# Side-chain changes in a minibinder against a siderophore-interacting protein

The binder covered a surface of a Bacteriovoracales siderophore-interacting protein where β-strands meet neighbouring helices and loops. Aromatic and small nonpolar residues made up much of this patch, with exposed strand backbone alongside them and charged side chains around the rim. Every structure and effect described here was predicted, and no binding measurements were involved.

Target sequence, possibly a single domain of the protein: MLAGPGPRKIYDFPQTDYLMFCDLTSINAVRAYLNLVPESATGKAIIFVPTLEDIQKLPTRSRISIEFITEDSDDLYAKHAMNYTELSSKTIVFAGGEHHKVMALRNFLFKEKELPQDNVFISSYWKRGMNDEEFRKEKKANRSS

Starting binder, 76 residues: MTLDEKAEEAVRALTDEYVAALGSIPLPDHIPSSRRRLMKILGIGDDERDDADKMDRVDHHVMALVELMAAEIAAQ

The predicted pose of the binder on its target:
């Protein structure tokens, strides 16, 4: 028998460009994305950590580069997305973390760059000045009835 | 059930489906497809994609689905 089809991995992740943002609250999502994307995937993962001691290994078989950032600002995610010259309508963006960073990125991607909504996955995990219970109540109150 | 409770149940069900299909057949194979399936289960229509608060919650659960899939595949 000629070499038939080999074992097949099921991938929910296309062979394309990826741009990822997280902090320590959302790093597990980025770790999971990095484990599931195909080896041919390209792009960049920007990981905000409070200190250099928080840097950790994030294994990936992909060509996605990983950068840890300790400098903080509300526009941190948007600034790096603006400087990411490979950003295109085929780029898949994942972002999680602090509300203000997430919202600034969302505004940049949709209003300035007009990326397709199908390619952008973005969620606020927490909000500065608010504990987790208050944040979850605010998120529930903002849903349409 | 709340939207989040429905989403958690759907995430588990989708993950079980994907893990059970590992190595047997190709699935439609990108994360936007999984988001659309989750939205359909939750009754969130395409006309609601401009609702940033709803899509924030949907995408939170998409990220949870990705985490669960990665964990289940690693356990294989």
């Amino acid at each position: 028998m000629l070499a038939g089809p080999g074992p097949r991995k099921i991938y929910d992740f296309p062979q394309t460009d990826y741009l990822m943002f997280c902090d320590l609250t959302s790093i597990n999502a980025v770790r999971a994305y990095l484990n599931l994307v195909p080896e041919s995937a390209t792009g960049k993962a920007i990981i905000f950590v409070p200190t250099l001691e928080d840097i950790q290994k994030l294994p990936t078989r992909s060509r996605i580069s990983i950068e840890f950032i300790t400098e903080d600002s509300d526009d941190l995610y948007a600034k790096h997305a603006m400087n990411y010259t490979e950003l295109s309508s085929k780029t898949i963006v994942f972002a999680g973390g602090e509300h203000h960073k997430v919202m600034a990125l969302r505004n940049f991607l949709f209003k300035e760059k007009e990326l397709p909504q199908d390619n952008v996955f973005i969620s606020s995990y927490w909000k500065r000045g608010m504990n987790d219970e208050e944040f979850r109540k605010e998120k529930k109150a903002n849903r349409s009835s | 059930m709340t939207l989040d409770e429905k989403a958690e149940e759907a995430v588990r069900a989708l993950t079980d489906e994907y893990v059970a299909a590992l190595g047997s057949i190709p699935l439609p194979d990108h994360i936007p497809s999984s988001r659309r399936r989750l939205m359909k289960i939750l009754g969130i229509g395409d006309d609601e994609r401009d609702d940033a608060d709803k899509m924030d919650r949907v995408d939170h659960h998409v990220m949870a689905l990705v985490e669960l899939m990665a964990a289940e595949i690693a356990a294989q």

In the starting model, the binder's third helix lay across target residues Ala32, Tyr33 and Leu36 and the strand from Phe121 to Ser124. Its second helix reached Phe13, Phe121 and Asp118 of the target. Each step made one or more changes to the template, the best design up to that point, and was compared with it.

## Step 1: D51Y

D51Y scored far below the template. Binder Asp51 lay in a loop with no steady target contact, yet the tyrosine variant could not be placed on the target with confidence. The contacts did not explain this.

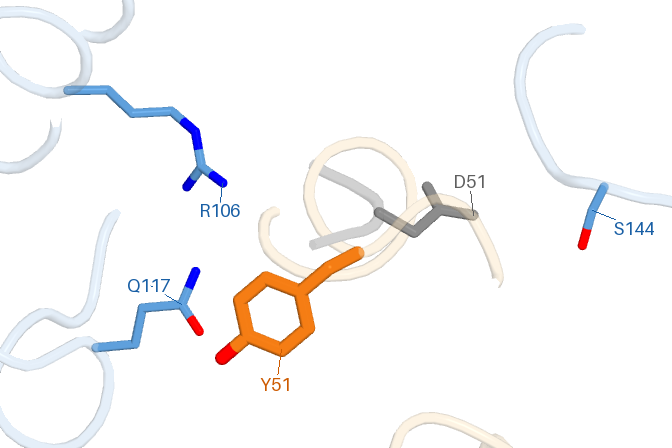
D51Y laid onto the earlier pose near target Arg106, Gln117 and Ser144, with the old side chain gray, the new one orange and target residues blue. Only one of the repeated predictions is pictured each time, with dashes for its possible hydrogen bonds; the text goes by what most predictions agree on, which may be fewer bonds.

## Step 2: G23Y/I31Y/R35Y

With G23Y/I31Y/R35Y, predicted binding was greatly reduced, and no reliable pose emerged. Binder loop residue Gly23 had made no lasting contact. In the second helix, Ile31 had packed against target Phe13, Phe94 and Phe121, while Arg35 had hydrogen-bonded to the backbone of target Gln117, Asp118 and Val120. Bulky rings may have fitted these sites poorly, but no single change could be blamed.

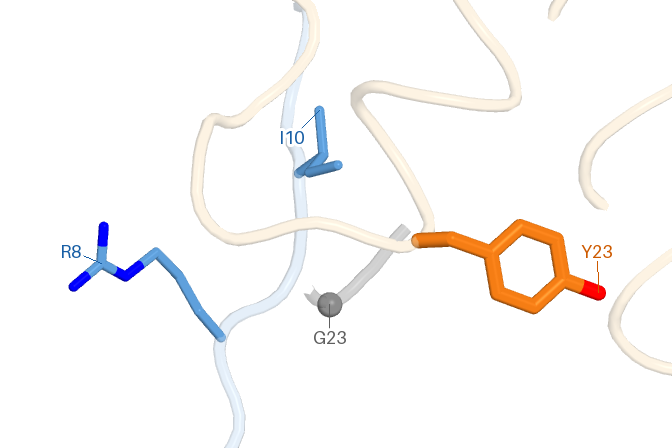
G23Y laid onto the earlier pose, with target Arg8 and Ile10.

## Step 3: R49T/V66I/E67L

R49T/V66I/E67L was predicted to bind much more weakly. Binder loop residue Arg49 had formed a salt bridge with target Asp118, which threonine cannot do. In the third helix, Val66 had rested on target Phe13, Ala32 and Tyr33, and Glu67 on Asn28, Ala29 and Ala32. The variant's placement was uncertain, and the three effects could not be separated.

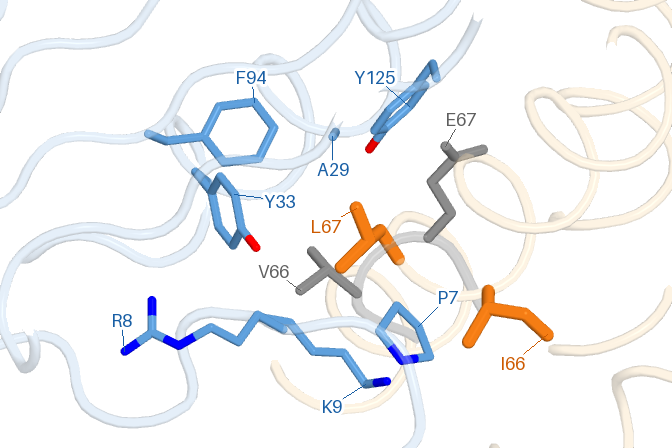
E67L and V66I, with target residues including Ala29, Tyr33, Phe94 and Tyr125.

## Step 4: D53S

D53S left predicted binding essentially unchanged, and the template was kept. Asp53, in the binder's third helix, had packed against target Asn142, which the shorter serine only grazed. Elsewhere, binder Arg57 gained a contact with target Arg143, and binder Pro32 lost its contact with Phe121. The carboxylate at position 53 therefore appeared dispensable.

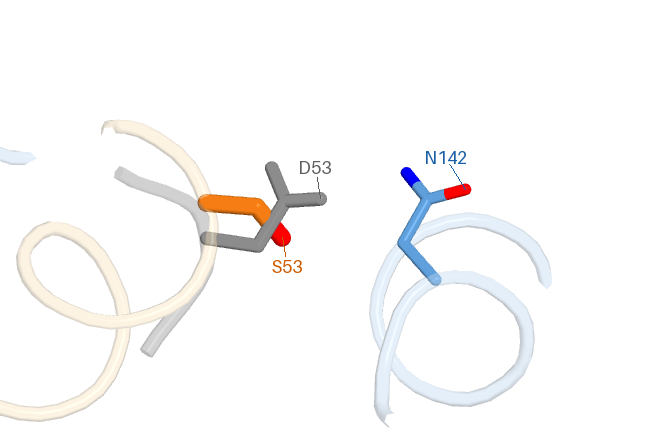
D53S beside target Asn142.

## Step 5: E67D

The modelled interaction became far weaker with E67D, and no dependable pose was found. Aspartate keeps the charge of binder Glu67 but is one methylene shorter. Charge alone was thus insufficient, and glutamate's length may have mattered for lying against target Asn28, Ala29 and Ala32. Its stronger helix preference may also have contributed.

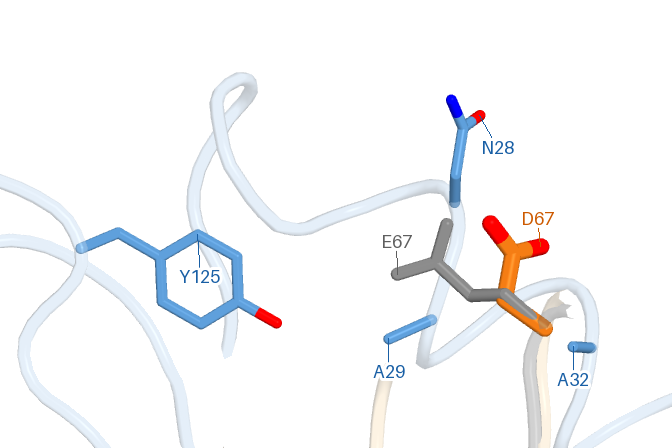
E67D with target Asn28, Ala29, Ala32 and Tyr125.

## Step 6: A70N

A70N was predicted to destabilize the complex severely. The methyl group of Ala70, late in the binder's third helix, had sat against target Ala32 and Leu36. The variant had no trustworthy pose, plausibly because a larger, polar amide suited this close nonpolar contact poorly.

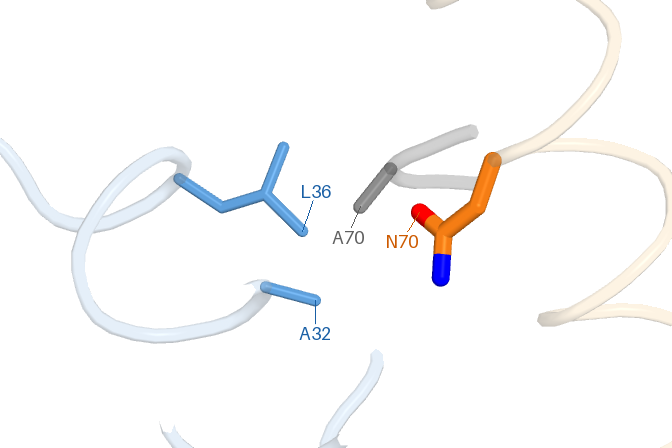
A70N with target Ala32 and Leu36.

## Step 7: P32E/D51E/K54R

The combination P32E/D51E/K54R scored well below the template, and its position on the target was unresolved. Of the three binder residues, only Pro32 in the second helix had made a steady contact, with target Phe121. A glutamate there might be repelled by nearby target Asp118, although the other two changes could also have been responsible.

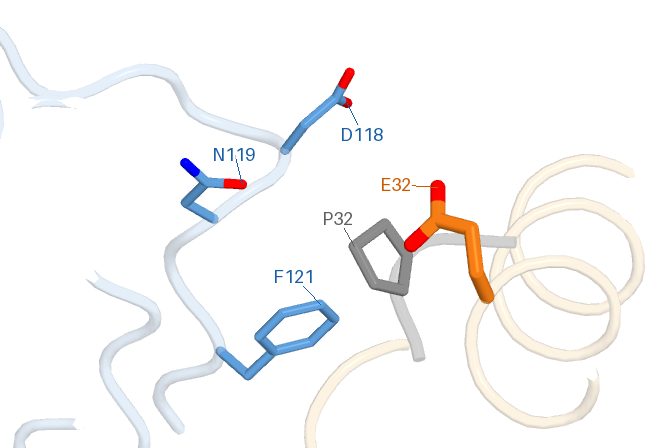
P32E laid onto the earlier pose, with target Asp118, Asn119 and Phe121.

## Step 8: D51S

Predicted binding fell sharply with D51S, which gave no convincing pose. Since a small replacement fared as poorly as tyrosine, bulk was not a sufficient explanation. Binder Asp51 had no steady target partner, but it may have helped shape the loop leading into the third helix.

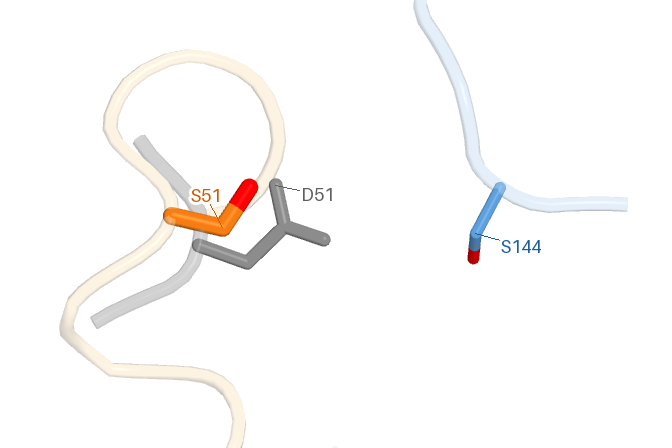
D51S laid onto the earlier pose, with target Ser144.

## Step 9: A70E

The A70E variant was expected to bind far more weakly and could not be docked reliably. It put a long, charged side chain where binder Ala70 had met target Ala32 and Leu36. Together with A70N, this suggested little tolerance for larger polar groups at this site.

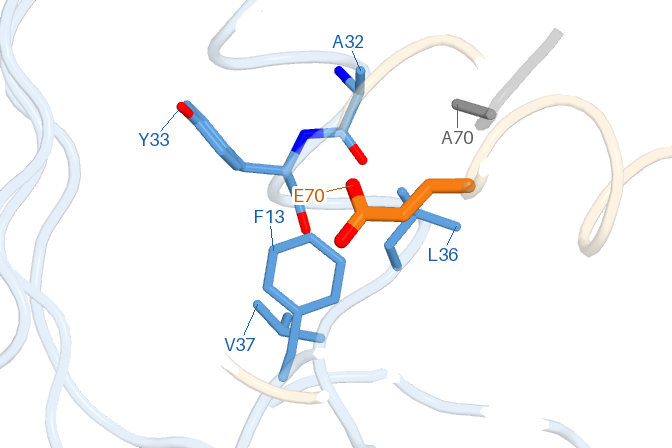
A70E laid onto the earlier pose, with target Phe13, Ala32, Tyr33, Leu36 and Val37.

## Step 10: R57V/E67N/I73A

R57V/E67N/I73A greatly weakened the modelled interaction and left the pose in doubt. All three changes lay in the binder's third helix, where Arg57 had leaned on target Lys139, Glu67 had covered Asn28, Ala29 and Ala32, and Ile73 had only brushed Leu36. Shortening position 67 might have sufficed, as in E67D, but this step did not isolate it.

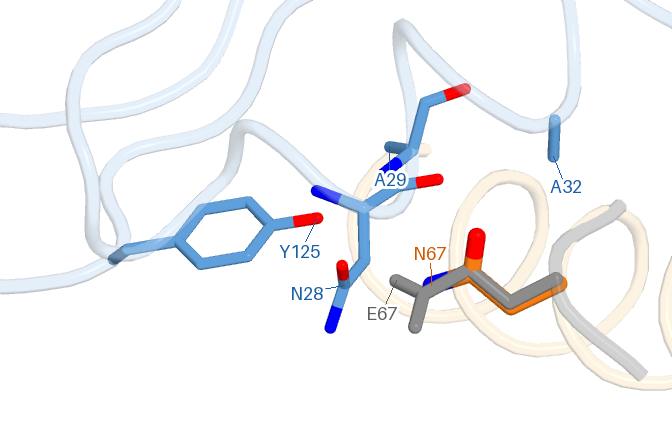
E67N with target Asn28, Ala29, Ala32 and Tyr125.

## Step 11: P32D/A52R/D59E

For P32D/A52R/D59E, the prediction was a much less stable complex, with no well-defined pose. Binder Pro32 had touched target Phe121, and Ala52, in the third helix, had lain at the edge of contact with Arg106. Binder Asp59 had packed against target Phe121 and Ile122 and hydrogen-bonded to the Ile122 backbone. A longer glutamate could have disturbed that bond, and Arg52 could have been repelled by Arg106, but neither was tested alone.

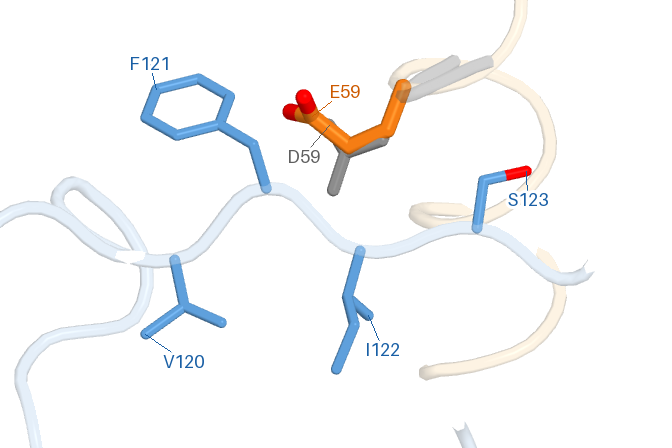
D59E laid onto the earlier pose, with target Val120, Phe121, Ile122 and Ser123.

## Step 12: P32Q/R35E/K54R

P32Q/R35E/K54R reduced predicted binding, and the binder adopted a different pose. Binder Glu35 hydrogen-bonded to target Asn28 and formed a salt bridge with Arg31, in place of the arginine's backbone bonds and Phe121 contact. Binder Gln32 left Phe121 and only skimmed target Leu24 and Asp54, while position 54 of the binder remained without a steady partner. Glutamate cannot donate hydrogen bonds to backbone carbonyls as arginine does, which may have encouraged the move.

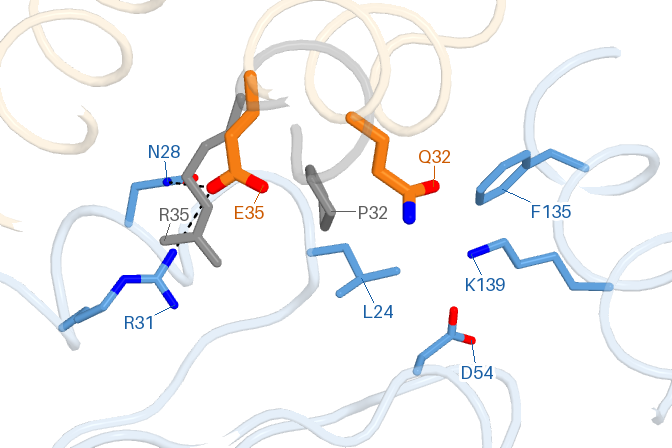
R35E and P32Q, with the old binder laid onto the new pose, near target Leu24, Asn28, Arg31 and Asp54.

## Step 13: R35Q/R49L/M63F

R35Q/R49L/M63F scored above the template and replaced it, with a shift in pose. In the middle of the binder's third helix, Met63 had contacted target Tyr33, Ala95, Ile122, Ser123 and Tyr125. Phe63 gave up Tyr33 and Ile122, kept the others, and added Ala29, Phe94, Gly96 and Phe121. A flat ring plausibly suited this hollow, where small residues are bordered by aromatic ones.

Binder Gln35 retained the hydrogen bond to the target Val120 backbone and the packing against Phe121. Binder Leu49 lost the Asp118 salt bridge but packed against target Gln117 and hydrogen-bonded to Arg106 through its own backbone. Neither arginine was therefore essential in this combination, although no one change could be credited with the gain.

Elsewhere, binder Tyr18, Leu27 and Ser34 gained contacts with target Phe13, Tyr11 and Asp12, respectively. Binder Ile31 and Pro32 came away from Phe121, and Asp56 lost a backbone hydrogen bond to Ser123.

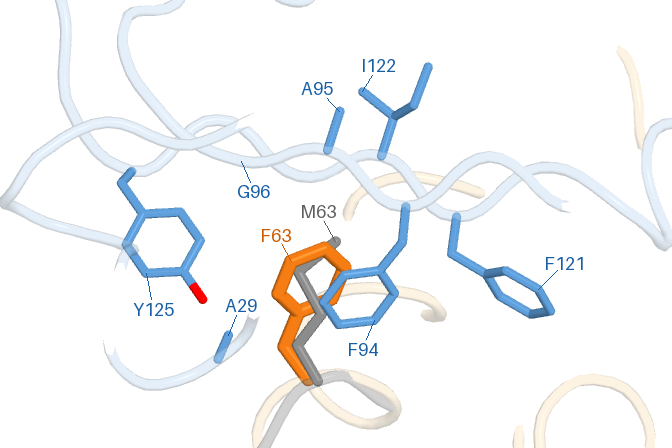
M63F among target Ala29, Phe94, Ala95, Gly96, Phe121, Ile122 and Tyr125.

## Step 14: L22I

With L22I, predicted binding was about the same, and the change was not carried forward. Neither leucine nor isoleucine at this binder loop position made a lasting target contact, consistent with a neutral exchange of similar side chains.

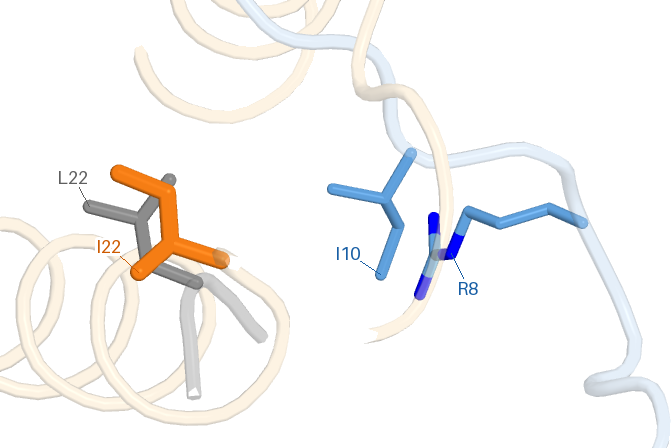
L22I with target Arg8 and Ile10.

## Step 15: D29R

D29R was predicted to destabilize the complex markedly, and no credible pose remained. Asp29, early in the binder's second helix, had no steady target contact in the current template, so lost contacts could not account for the result. Aspartate often stabilizes the first turn of a helix, a role that arginine would fill poorly.

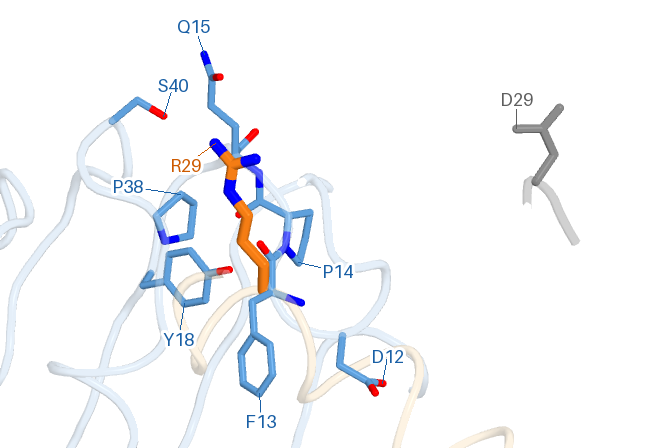
D29R laid onto the earlier pose, with target residues including Asp12, Phe13, Pro14 and Gln15.

## Step 16: D29W

The modelled interaction was far weaker with D29W, and the binder's placement was again uncertain. Both a cationic and an aromatic replacement of binder Asp29 had now scored poorly. This suggested that its small size or negative charge mattered, perhaps for local structure.

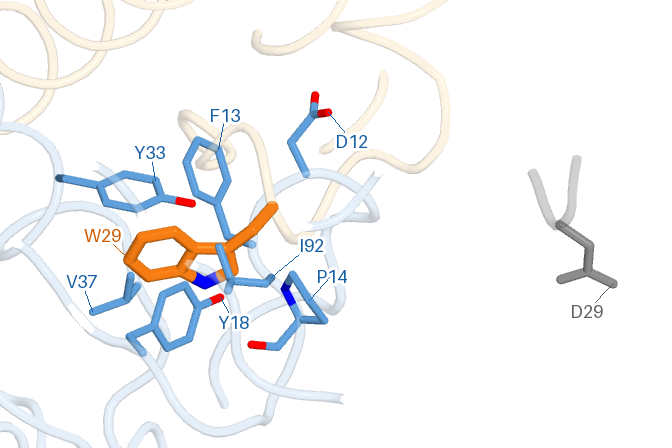
D29W laid onto the earlier pose, with target residues including Phe13, Pro14, Tyr18 and Tyr33.

## Step 17: P32R

The P32R variant was predicted to bind more tightly and became the template. Binder Pro32 had lacked a steady contact since step 13, whereas Arg32 packed against target Asp118 and hydrogen-bonded to Asn119. A long, positive hydrogen-bond donor plausibly suited this acidic, polar loop. Glutamate, aspartate and glutamine had appeared here only alongside other changes and on the starting design, so they offered no clean comparison.

The pose shifted again. Binder Pro26 settled against target Phe13, and Leu27 against Tyr33 and Leu36, while the contacts that Tyr18, Leu27 and Ser34 had gained in step 13 were lost. This repacking may have supplied part of the benefit.

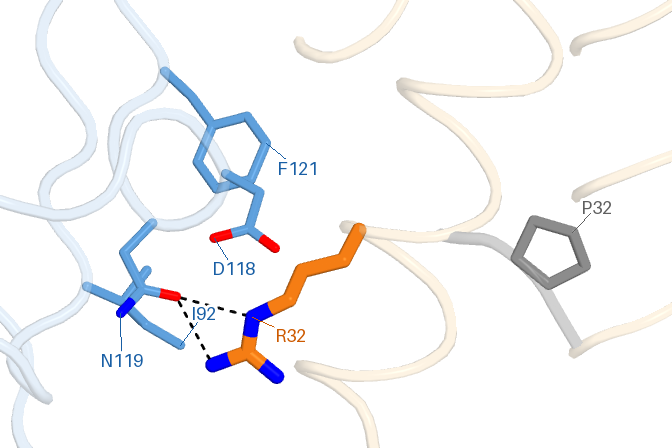
P32R, with the old binder laid onto the new pose, near target Ile92, Asp118, Asn119 and Phe121.

## The best design

The best design carried P32R/R35Q/R49L/M63F. It scored far above the starting binder, and its interface was predicted with confidence.

Final binder: MTLDEKAEEAVRALTDEYVAALGSIPLPDHIRSSQRRLMKILGIGDDELDDADKMDRVDHHVFALVELMAAEIAAQ

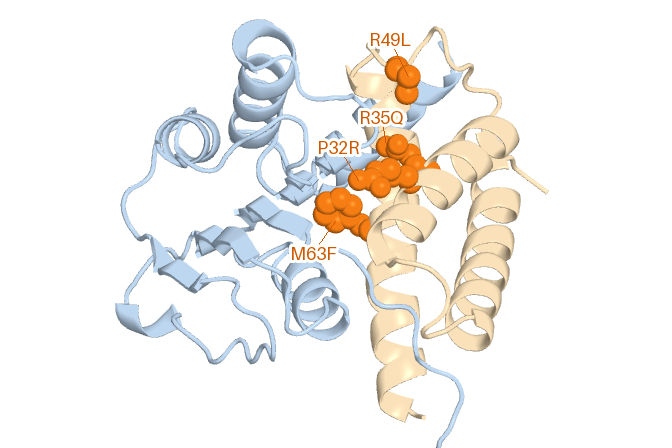
The whole final complex, with the target pale blue, the binder pale orange and side chains that differ from the start shown as orange spheres.

## What the target wants from a binder

The predictions favored a largely nonpolar core built on the binder's third helix. Phe63 occupied the hollow around target Phe94, Ala95, Gly96 and Tyr125, though its benefit was seen only together with Gln35 and Leu49. Binder Val66, Met69 and Ala70 covered the helical face bearing target Ala32, Tyr33 and Leu36, joined by Leu27 from the second helix. Binder Ile31, Gln35, Asp59, Val62 and Phe63 surrounded target Phe121.

Around this core, the favored design placed polar groups where they had partners. Binder Arg32 met target Asp118 and Asn119, and Asp59 bonded to the Ile122 backbone. Binder Asp56 engaged target Ser124 and Lys139, Asp4 paired with Arg143, and the backbone of Leu49 bonded to Arg106. Asp4 and Asp56 were never varied, so their importance was inferred from contacts alone.

The predictions favored keeping alanine at binder position 70 over larger polar residues, and glutamate at 67 over the shorter aspartate. They also argued against replacing Asp29 or Asp51, even when these had no steady hold on the target. Acidic residues at 32 or 35 appeared only in lower-scoring combinations and warrant caution, whereas serine at 53 and isoleucine at 22 were tolerated.